# Fitting a minibinder to a helical surface of mixed chemistry

How does a small protein cover exposed hydrophobic side chains when charged and polar groups lie right beside them? Burying a nonpolar surface is generally favorable, but a polar group that loses its surrounding water needs a new partner. This is the problem posed by a largely helical site on cytokinin riboside 5'-monophosphate phosphoribohydrolase from Helicobacter.

The target sequence is: MKKILKDYEEITESFKILNQYQNVVTIFGGARIPKENKNYKKIQKLAYELAKEGYSIMTGGGPGIMEAANFGAFKAKSKNPNIVSIGLNIQLPHEQEMNPYVEIPLKFQNFFSRKLVFNHNSTAFIVAIGGFGTLDELSEVLVQIATGKHKKIPIILYGKEYWRGFIKWLKKQMLKENLITKQELALLSLADSPKEVLKILKNGIPNPIHHK

The starting design is a 70-residue minibinder: MTPAEEAEILRLVIHATKDELATSKGKRELQQQGEIVLSPGDIEDTIDALEQILPLAQAAAAEAERKARQ

Backbone model:
Amino acid sequence: MKKILKDYEEITESFKILNQYQNVVTIFGGARIPKENKNYKKIQKLAYELAKEGYSIMTGGGPGIMEAANFGAFKAKSKNPNIVSIGLNIQLPHEQEMNPYVEIPLKFQNFFSRKLVFNHNSTAFIVAIGGFGTLDELSEVLVQIATGKHKKIPIILYGKEYWRGFIKWLKKQMLKENLITKQELALLSLADSPKEVLKILKNGIPNPIHHK
Amino acid sequence: MTPAEEAEILRLVIHATKDELATSKGKRELQQQGEIVLSPGDIEDTIDALEQILPLAQAAAAEAERKARQ
């Protein structure tokens, strides 16, 4: 009873804050990617370019790729002061600190609350390279597609070399066996540059997975 | 924040809660068909929580709407 009221308050407060920002892009990615890694730098540049164009950046607030995304948005403030760097953290007994580039920290007791806020306050999802935690986040979005209840917002797999095999596997196995539909698969896009991502965000999905 | 603005925010929360309920019930159906989803307890706990949150949001929205008409 008391726990449900806290969940309701956390969700409501998050909506009040996030409703101030109309174009929020959520970026998922591996927590273990160090700052020296080229993929950290790629995501920092991606988030910077998106934020310059007016897209606020939202992550799980952790290290690695999430930090790179928040850092890119943080740097873009001088070019576009109306965007924000957002982190949604889960509060467990072994709570992780948010990375230093989160401007708006939102904290949740329960995973379903945090997921609800991600799902309903994102203009798009960008999934960068990562491990099983990143696949877990991606699979949550894919299952929402499978239930038929997902809003049609872009889901962008960033890093074509990294994600190409996954898309081929979906086509050759799940699609071939009729376990997913073409319409479901078409919700996934591949991108390698901020320019490609911006094109998808502004004009829909210009290069659907049906093209090589 | 004005009562009208509060009512609008709460309508967004109501919409999101209903969508997540529908999604969670869809996941339960997939699980009952033998598809792999998260642990069964997590799905039922999530549905239970969302079913309790929805009337809280609806009551708060109704109150904000009444105040906005005054």

Every structure and every change in binding described here comes from prediction, not measurement. In each trial, a script makes substitutions in the best design so far, called the incumbent, and the variant is compared with it.

## 1. What does Ala16Glu do in the binder's first helix?

The variant is expected to be a far weaker binder. In the starting design, Ala16 nestles against the target's Phe15, Leu116 and His120. With glutamate there, no reliable bound arrangement emerges. A likely reason is that a snug, largely nonpolar spot suits a methyl group much better than a longer, charged side chain.

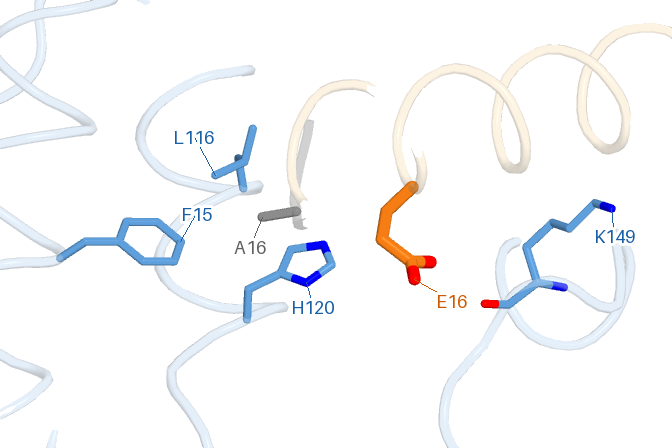
Ala16Glu is overlaid on the earlier design's pose, with the old side chain in gray, the new one in orange, and target Phe15, Leu116, His120 and Lys149 in blue. The close-ups each come from a single predicted structure, whose polar contacts are dashed; a bond that most other predictions lack is treated as absent in the text.

## 2. How does Thr46Ile fare in the second helix?

It ranks far lower than the starting design. The binder's Thr46 rests against target Phe112, whereas the isoleucine variant cannot be placed on the target with confidence. Isoleucine might seem a natural partner for an aromatic ring, but it is also larger than threonine, and the extra bulk may not fit.

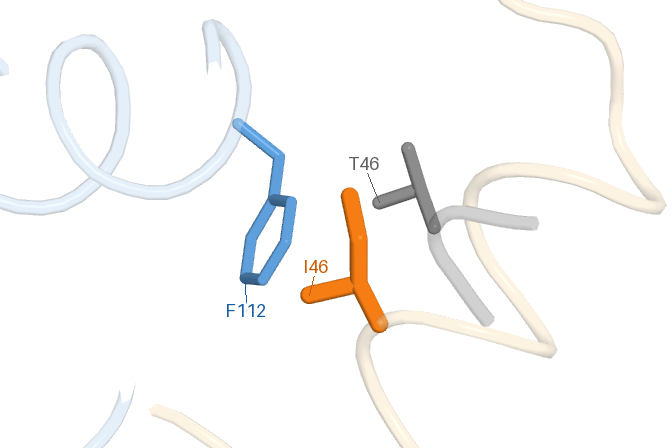
Thr46Ile is overlaid on the earlier pose beside target Phe112.

## 3. What follows from Asp19Thr in the first helix?

The substitution is predicted to be tolerated, with no clear gain, so the starting design stays. Binder Asp19 lies against target His120, and threonine keeps that contact while also reaching target His150. The negative charge appears dispensable here.

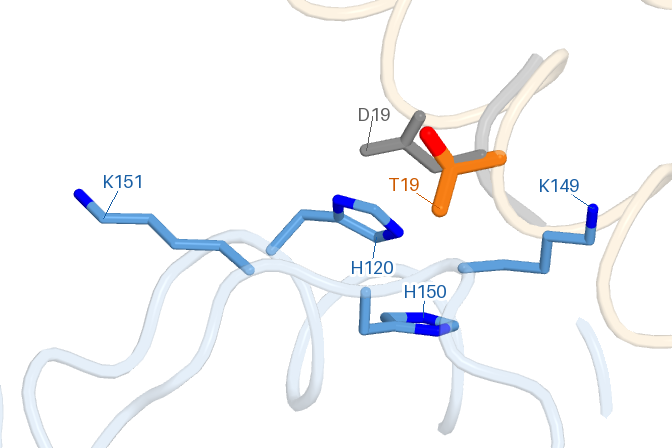
Asp19Thr is shown with target His120, Lys149, His150 and Lys151.

## 4. Does Leu12Met matter in the first helix?

It does: the variant is expected to be a stronger binder and becomes the incumbent. Both leucine and methionine lean on target Phe15, while elsewhere binder Lys27 loses touch with target Val143. The flexible, unbranched methionine may settle more comfortably against the ring, although the contacts alone do not explain the gain.

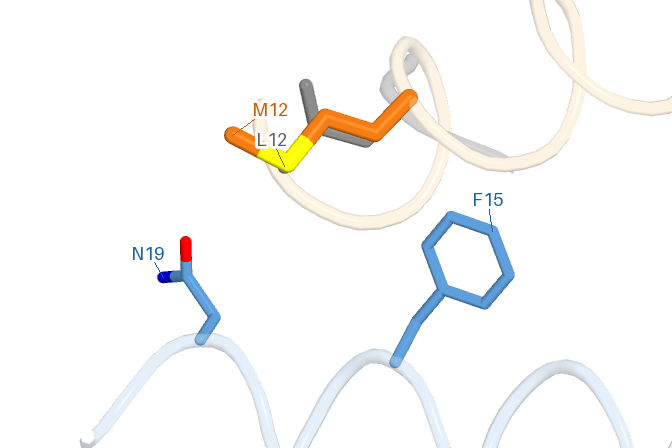
Leu12Met appears beside target Phe15 and Asn19.

## 5. What happens with Thr46Ala in the second helix?

This variant ranks about level with the incumbent and is not kept. Alanine touches target Phe112 just as threonine does. Elsewhere, binder Glu8 gains a salt bridge to target Lys212, and binder Lys27 returns to target Val143. Taken with Thr46Ile, the result suggests that position 46 needs a small side chain more than it needs a hydroxyl group.

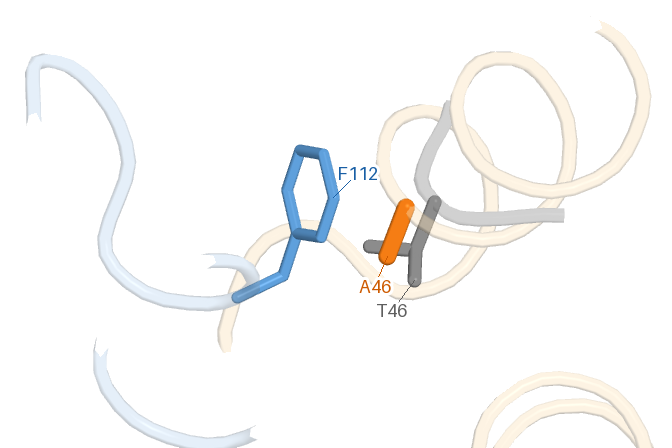
Thr46Ala is drawn next to target Phe112.

## 6. How does the first helix respond to Ala22Pro?

Proline is predicted to be severely damaging. The binder's Ala22 sits against Lys149 in a target loop, and the variant has no dependable binding geometry. Proline lacks the backbone amide hydrogen used in helical hydrogen bonds, so it may distort a helix that carries much of the interface.

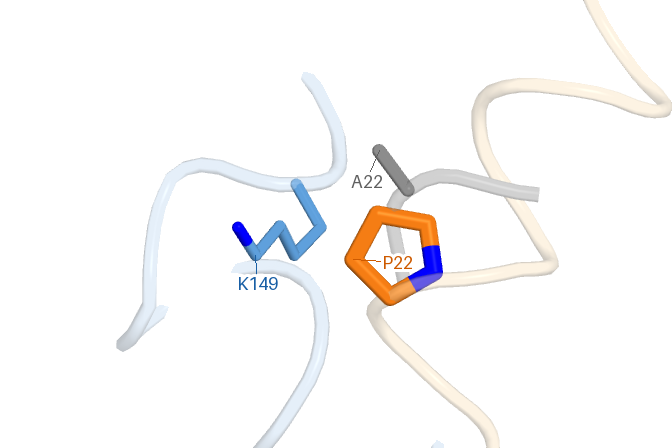
Ala22Pro is shown near target Lys149.

## 7. What do Val13Ser and Thr23Glu do together?

The pair ranks far lower than the incumbent. In the binder's first helix, Val13 covers part of target Phe15, while Thr23 only grazes target Gln144 and Thr147. After the substitutions, the binder's placement is uncertain. Serine gives up hydrophobic surface, and glutamate may bring negative charge too near target Glu140, but this trial cannot separate their effects.

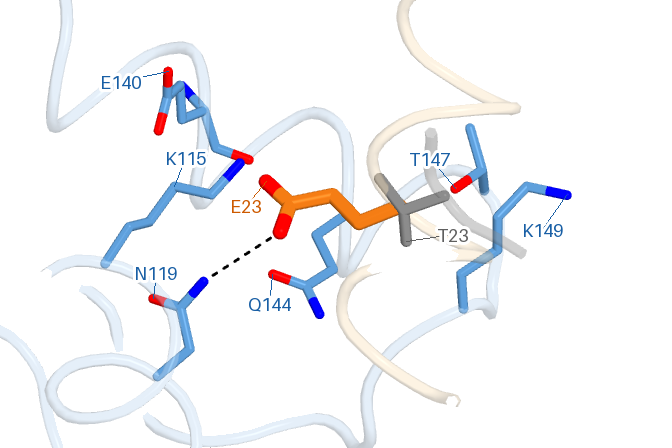
Thr23Glu is shown among target Lys115, Asn119, Glu140, Gln144, Thr147 and Lys149.

## 8. What comes of reversing a charge with Glu20Lys?

A much weaker binder is expected. Glu20, in the binder's first helix, lies against target Leu116 and His120 and hydrogen bonds to Asn119 and His120. The lysine variant yields no trustworthy complex. Lysine's charged tip cannot accept hydrogen bonds as a carboxylate does, and nearby target lysines may repel it, either of which could account for the loss.

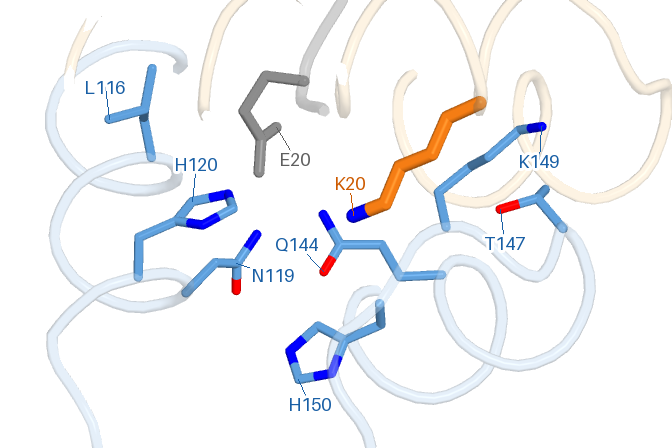
Glu20Lys is overlaid on the earlier pose, with target residues including Leu116, Asn119, His120, Gln144 and Lys149.

## 9. Where does Val13Arg rank?

It ranks far below the incumbent. The valine in the binder's first helix meets target Phe15, but with arginine no convincing bound position is found. A long, charged side chain is probably a poor match for this hydrophobic patch. Val13Ser is consistent with a need for nonpolar contact here, although it comes paired with another substitution.

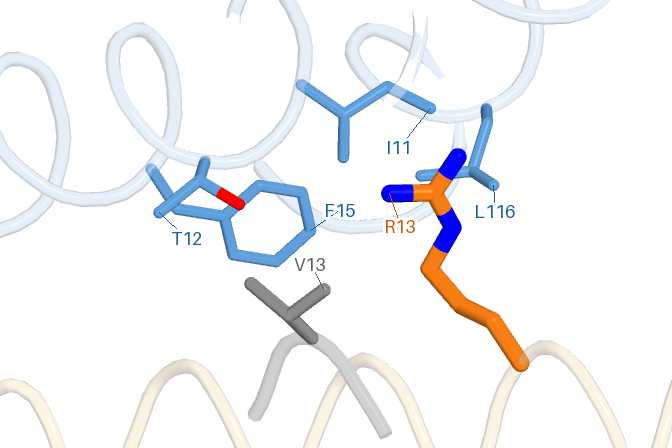
Val13Arg is overlaid on the earlier pose near target Ile11, Thr12, Phe15 and Leu116.

## 10. What is the effect of Ala49Leu in the second helix?

The substitution is predicted to be damaging, though less so than Val13Arg. Alanine touches target Phe112, and leucine extends that contact to target Ile4 and Asp7. Binder Glu20, Lys27 and Leu30 also pick up target Phe112, Val143 and Ala146, respectively.

However, binder Ala16 parts from target Leu116, and binder Ile53 from target Phe112. Leucine may shift the binder into a less favorable fit, a reminder that added contacts need not improve a design.

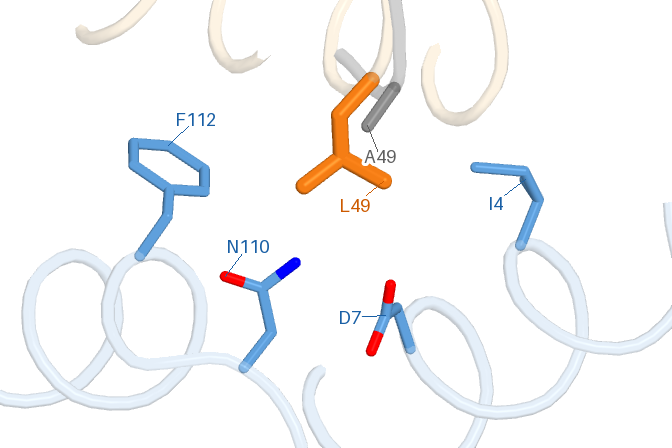
Ala49Leu is shown with target Ile4, Asp7, Asn110 and Phe112.

## 11. Does Ala61Leu in the second helix make a difference?

Yes, it is predicted to be advantageous, and it joins Leu12Met in the incumbent. Neither alanine nor leucine at this position makes lasting contact with the target. Binder Lys27 regains target Val143, but that also happens in variants that bring no improvement. Leucine might help the binder's own helices fit together; the interface offers no clear explanation.

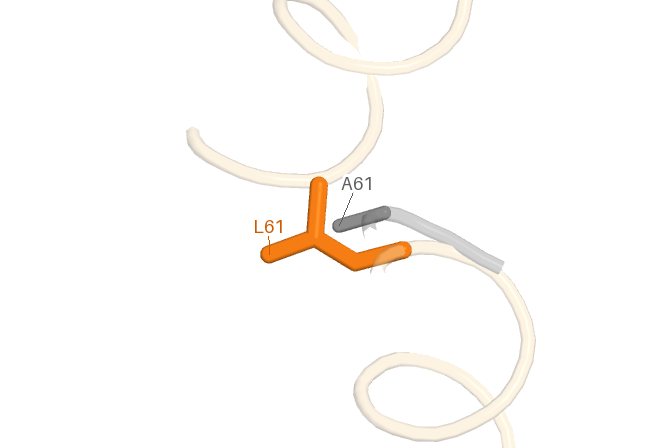
Ala61Leu is shown with no target residue close enough to be drawn.

## 12. How do Ala16Asp and Ala22Leu fare in the first helix?

Together they are expected to make a far weaker binder. Aspartate at position 16 keeps alanine's contacts with target Phe15 and His120 and adds a hydrogen bond to the histidine, but loses Leu116. Leucine at position 22 gives up alanine's faint contact with target Lys149.

Binder Met12 gains target His120, while binder Asp19 loses it. Binder Glu20 trades its hydrogen bonds to target Asn119 and His120 for a salt bridge to Lys115. Given Ala16Glu, the acid at position 16 is a plausible cause of the drop, but neither substitution is tested alone.

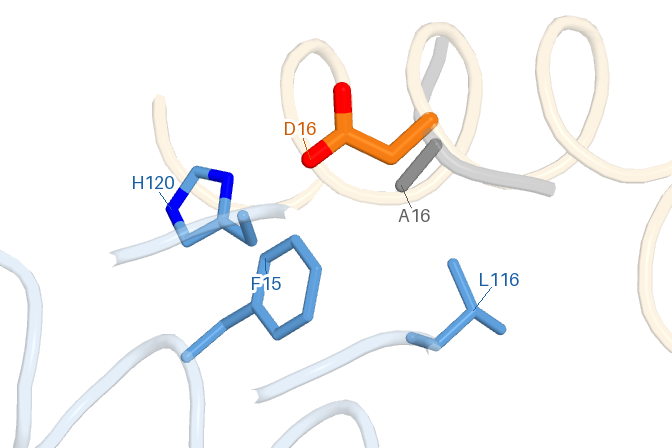
Ala16Asp appears with target Phe15, Leu116 and His120.

## 13. What results from combining Lys27Val and Ala49Phe?

The combination is predicted to be tolerated, and the incumbent stays. In the binder's first helix, replacing Lys27 removes both a salt bridge to target Glu140 and a like-charge encounter with target Lys115. Valine retains target Val143 and adds Thr147.

In the second helix, phenylalanine spreads beyond target Phe112 to Ile4, Asp7, Ile11, Asn110 and Ser113. Among other shifts, binder Leu50 and Ile53 leave target Phe112 as binder Asp45 meets it. Position 49 can evidently hold a large residue in this setting, so size alone does not explain Ala49Leu. The substitutions may each be neutral or may offset one another.

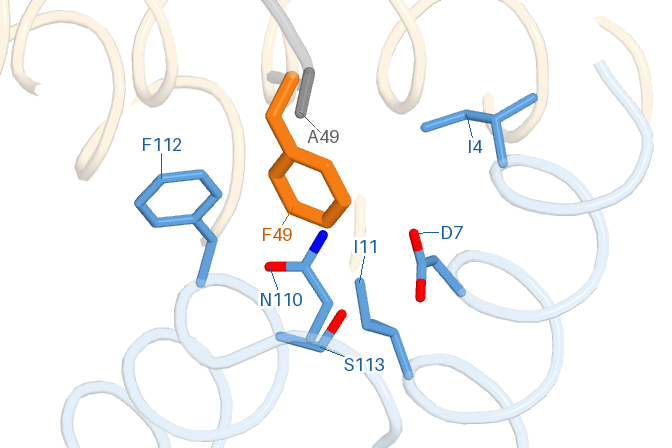
Ala49Phe is shown among target Ile4, Asp7, Ile11, Asn110, Phe112 and Ser113.

## 14. What does the charge reversal Glu8Arg bring?

Predicted binding is essentially unchanged, and the substitution is set aside. Glu8, in the binder's first helix, has no consistent target partner in the incumbent, whereas arginine hydrogen bonds to target Asn19. At the rim of an interface, such a bond may be worth little more than the bonds to water that it replaces.

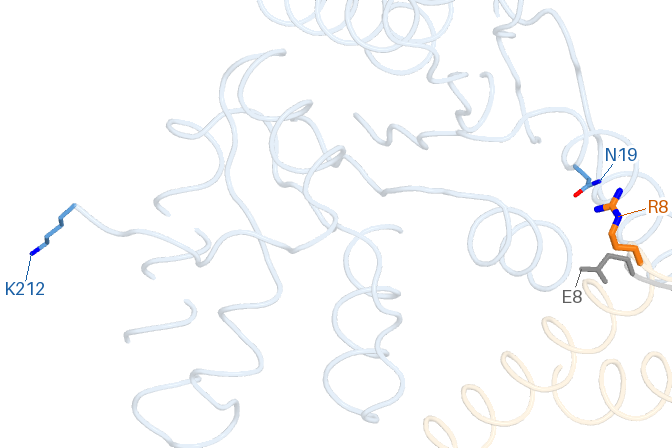
Glu8Arg is drawn with target Asn19 and Lys212.

## 15. How does the design respond to Leu30Gly and Ile43Pro?

It ranks higher, and both substitutions enter the incumbent. Leu30, in the binder's first helix, only brushes target Ala146 and Thr147, and glycine makes no persistent contact. Position 43, in the second helix, has no regular target partner before or after.

The contacts do not explain the gain, and neither substitution can claim it alone. Glycine and proline often suit helix ends and turns, so one possibility is that they favor a useful shape around the connection between the helices.

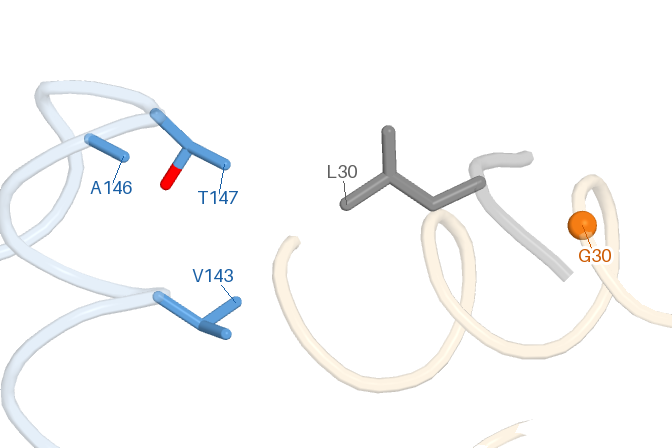
Leu30Gly is shown near target Val143, Ala146 and Thr147.

## 16. What does Gln52Ile change in the second helix?

The variant ranks alongside the incumbent and is not carried forward. Glutamine already touches target Ile4. Isoleucine keeps that contact and adds the target's Met1, while binder Ile53 also meets target Ile4. Extra hydrophobic contact near the end of the target chain seems to offer little.

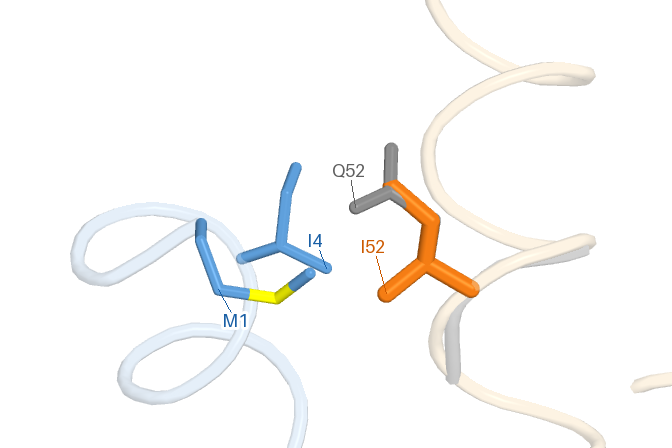
Gln52Ile appears beside target Met1 and Ile4.

## 17. How does Met1Glu fare at the binder's N-terminus?

It is expected to bind about as well as the incumbent, which stays in place. The binder's Met1 lies in a loop against target Lys16, and glutamate preserves that contact while adding a salt bridge. On a presumably mobile, exposed chain end, water may screen much of the attraction.

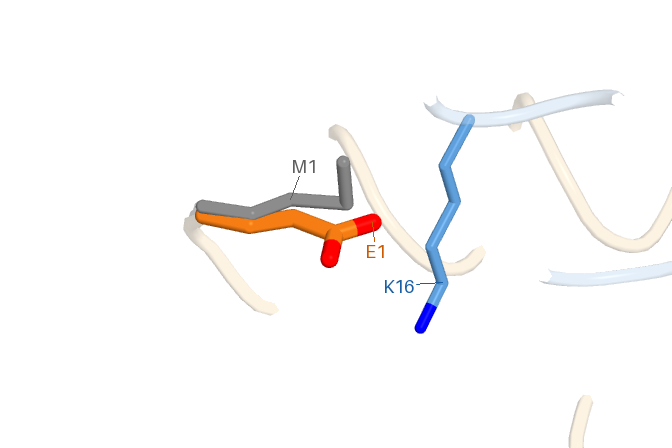
The binder substitution Met1Glu is shown with target Lys16.

## The resulting design

The best design carries Leu12Met, Leu30Gly, Ile43Pro and Ala61Leu. It ranks far higher than the start, and its interface is predicted with confidence. Of its new residues, only Met12 is in steady contact with the target.

Its sequence is: MTPAEEAEILRMVIHATKDELATSKGKREGQQQGEIVLSPGDPEDTIDALEQILPLAQAALAEAERKARQ

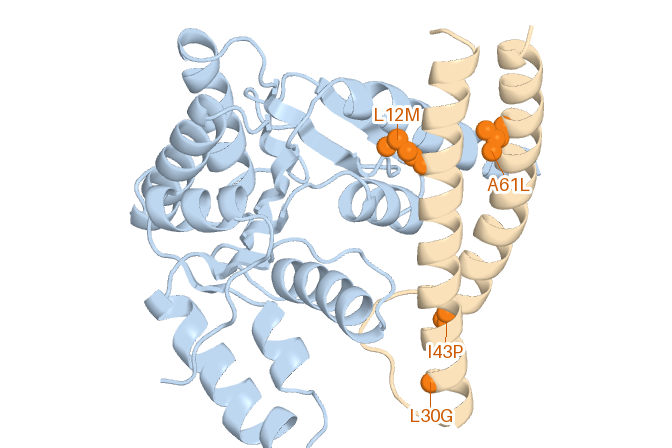
The whole final complex shows the target in pale blue and the binder in pale orange, with side chains that differ from the start as orange spheres.

## What this target wants from a binder

The predictions favor close, largely nonpolar coverage of the target's Phe15 and Phe112. Binder Ile9, Met12, Val13 and Ala16 gather around the former, with methionine preferred over leucine at 12, a compact hydrophobic residue at 13 and a small, uncharged one at 16. Binder Thr46, Ala49, Leu50 and Ile53 cover the latter, with threonine or alanine suiting 46. Binder Ile53 and Leu56 extend the patch to target Tyr8.

On the polar side, the predictions favor a hydrogen bond acceptor at binder position 20, where glutamate engages target Asn119, His120 and Gln144 in the final model. Binder Thr23 also bonds to target Gln144, and binder Lys27 and Ser39 pair with target Glu140. Binder positions 1, 8, 19 and 52 accept the alternatives tried without benefit, whereas positions away from the interface can offer gains.

The predictions argue against charge at binder positions 13 and 16, lysine at 20, proline at 22, isoleucine at 46 and leucine at 49. Overall, they favor preserving the fit around the target's phenylalanines and the hydrogen bonds of binder Glu20 over adding contacts at the rim.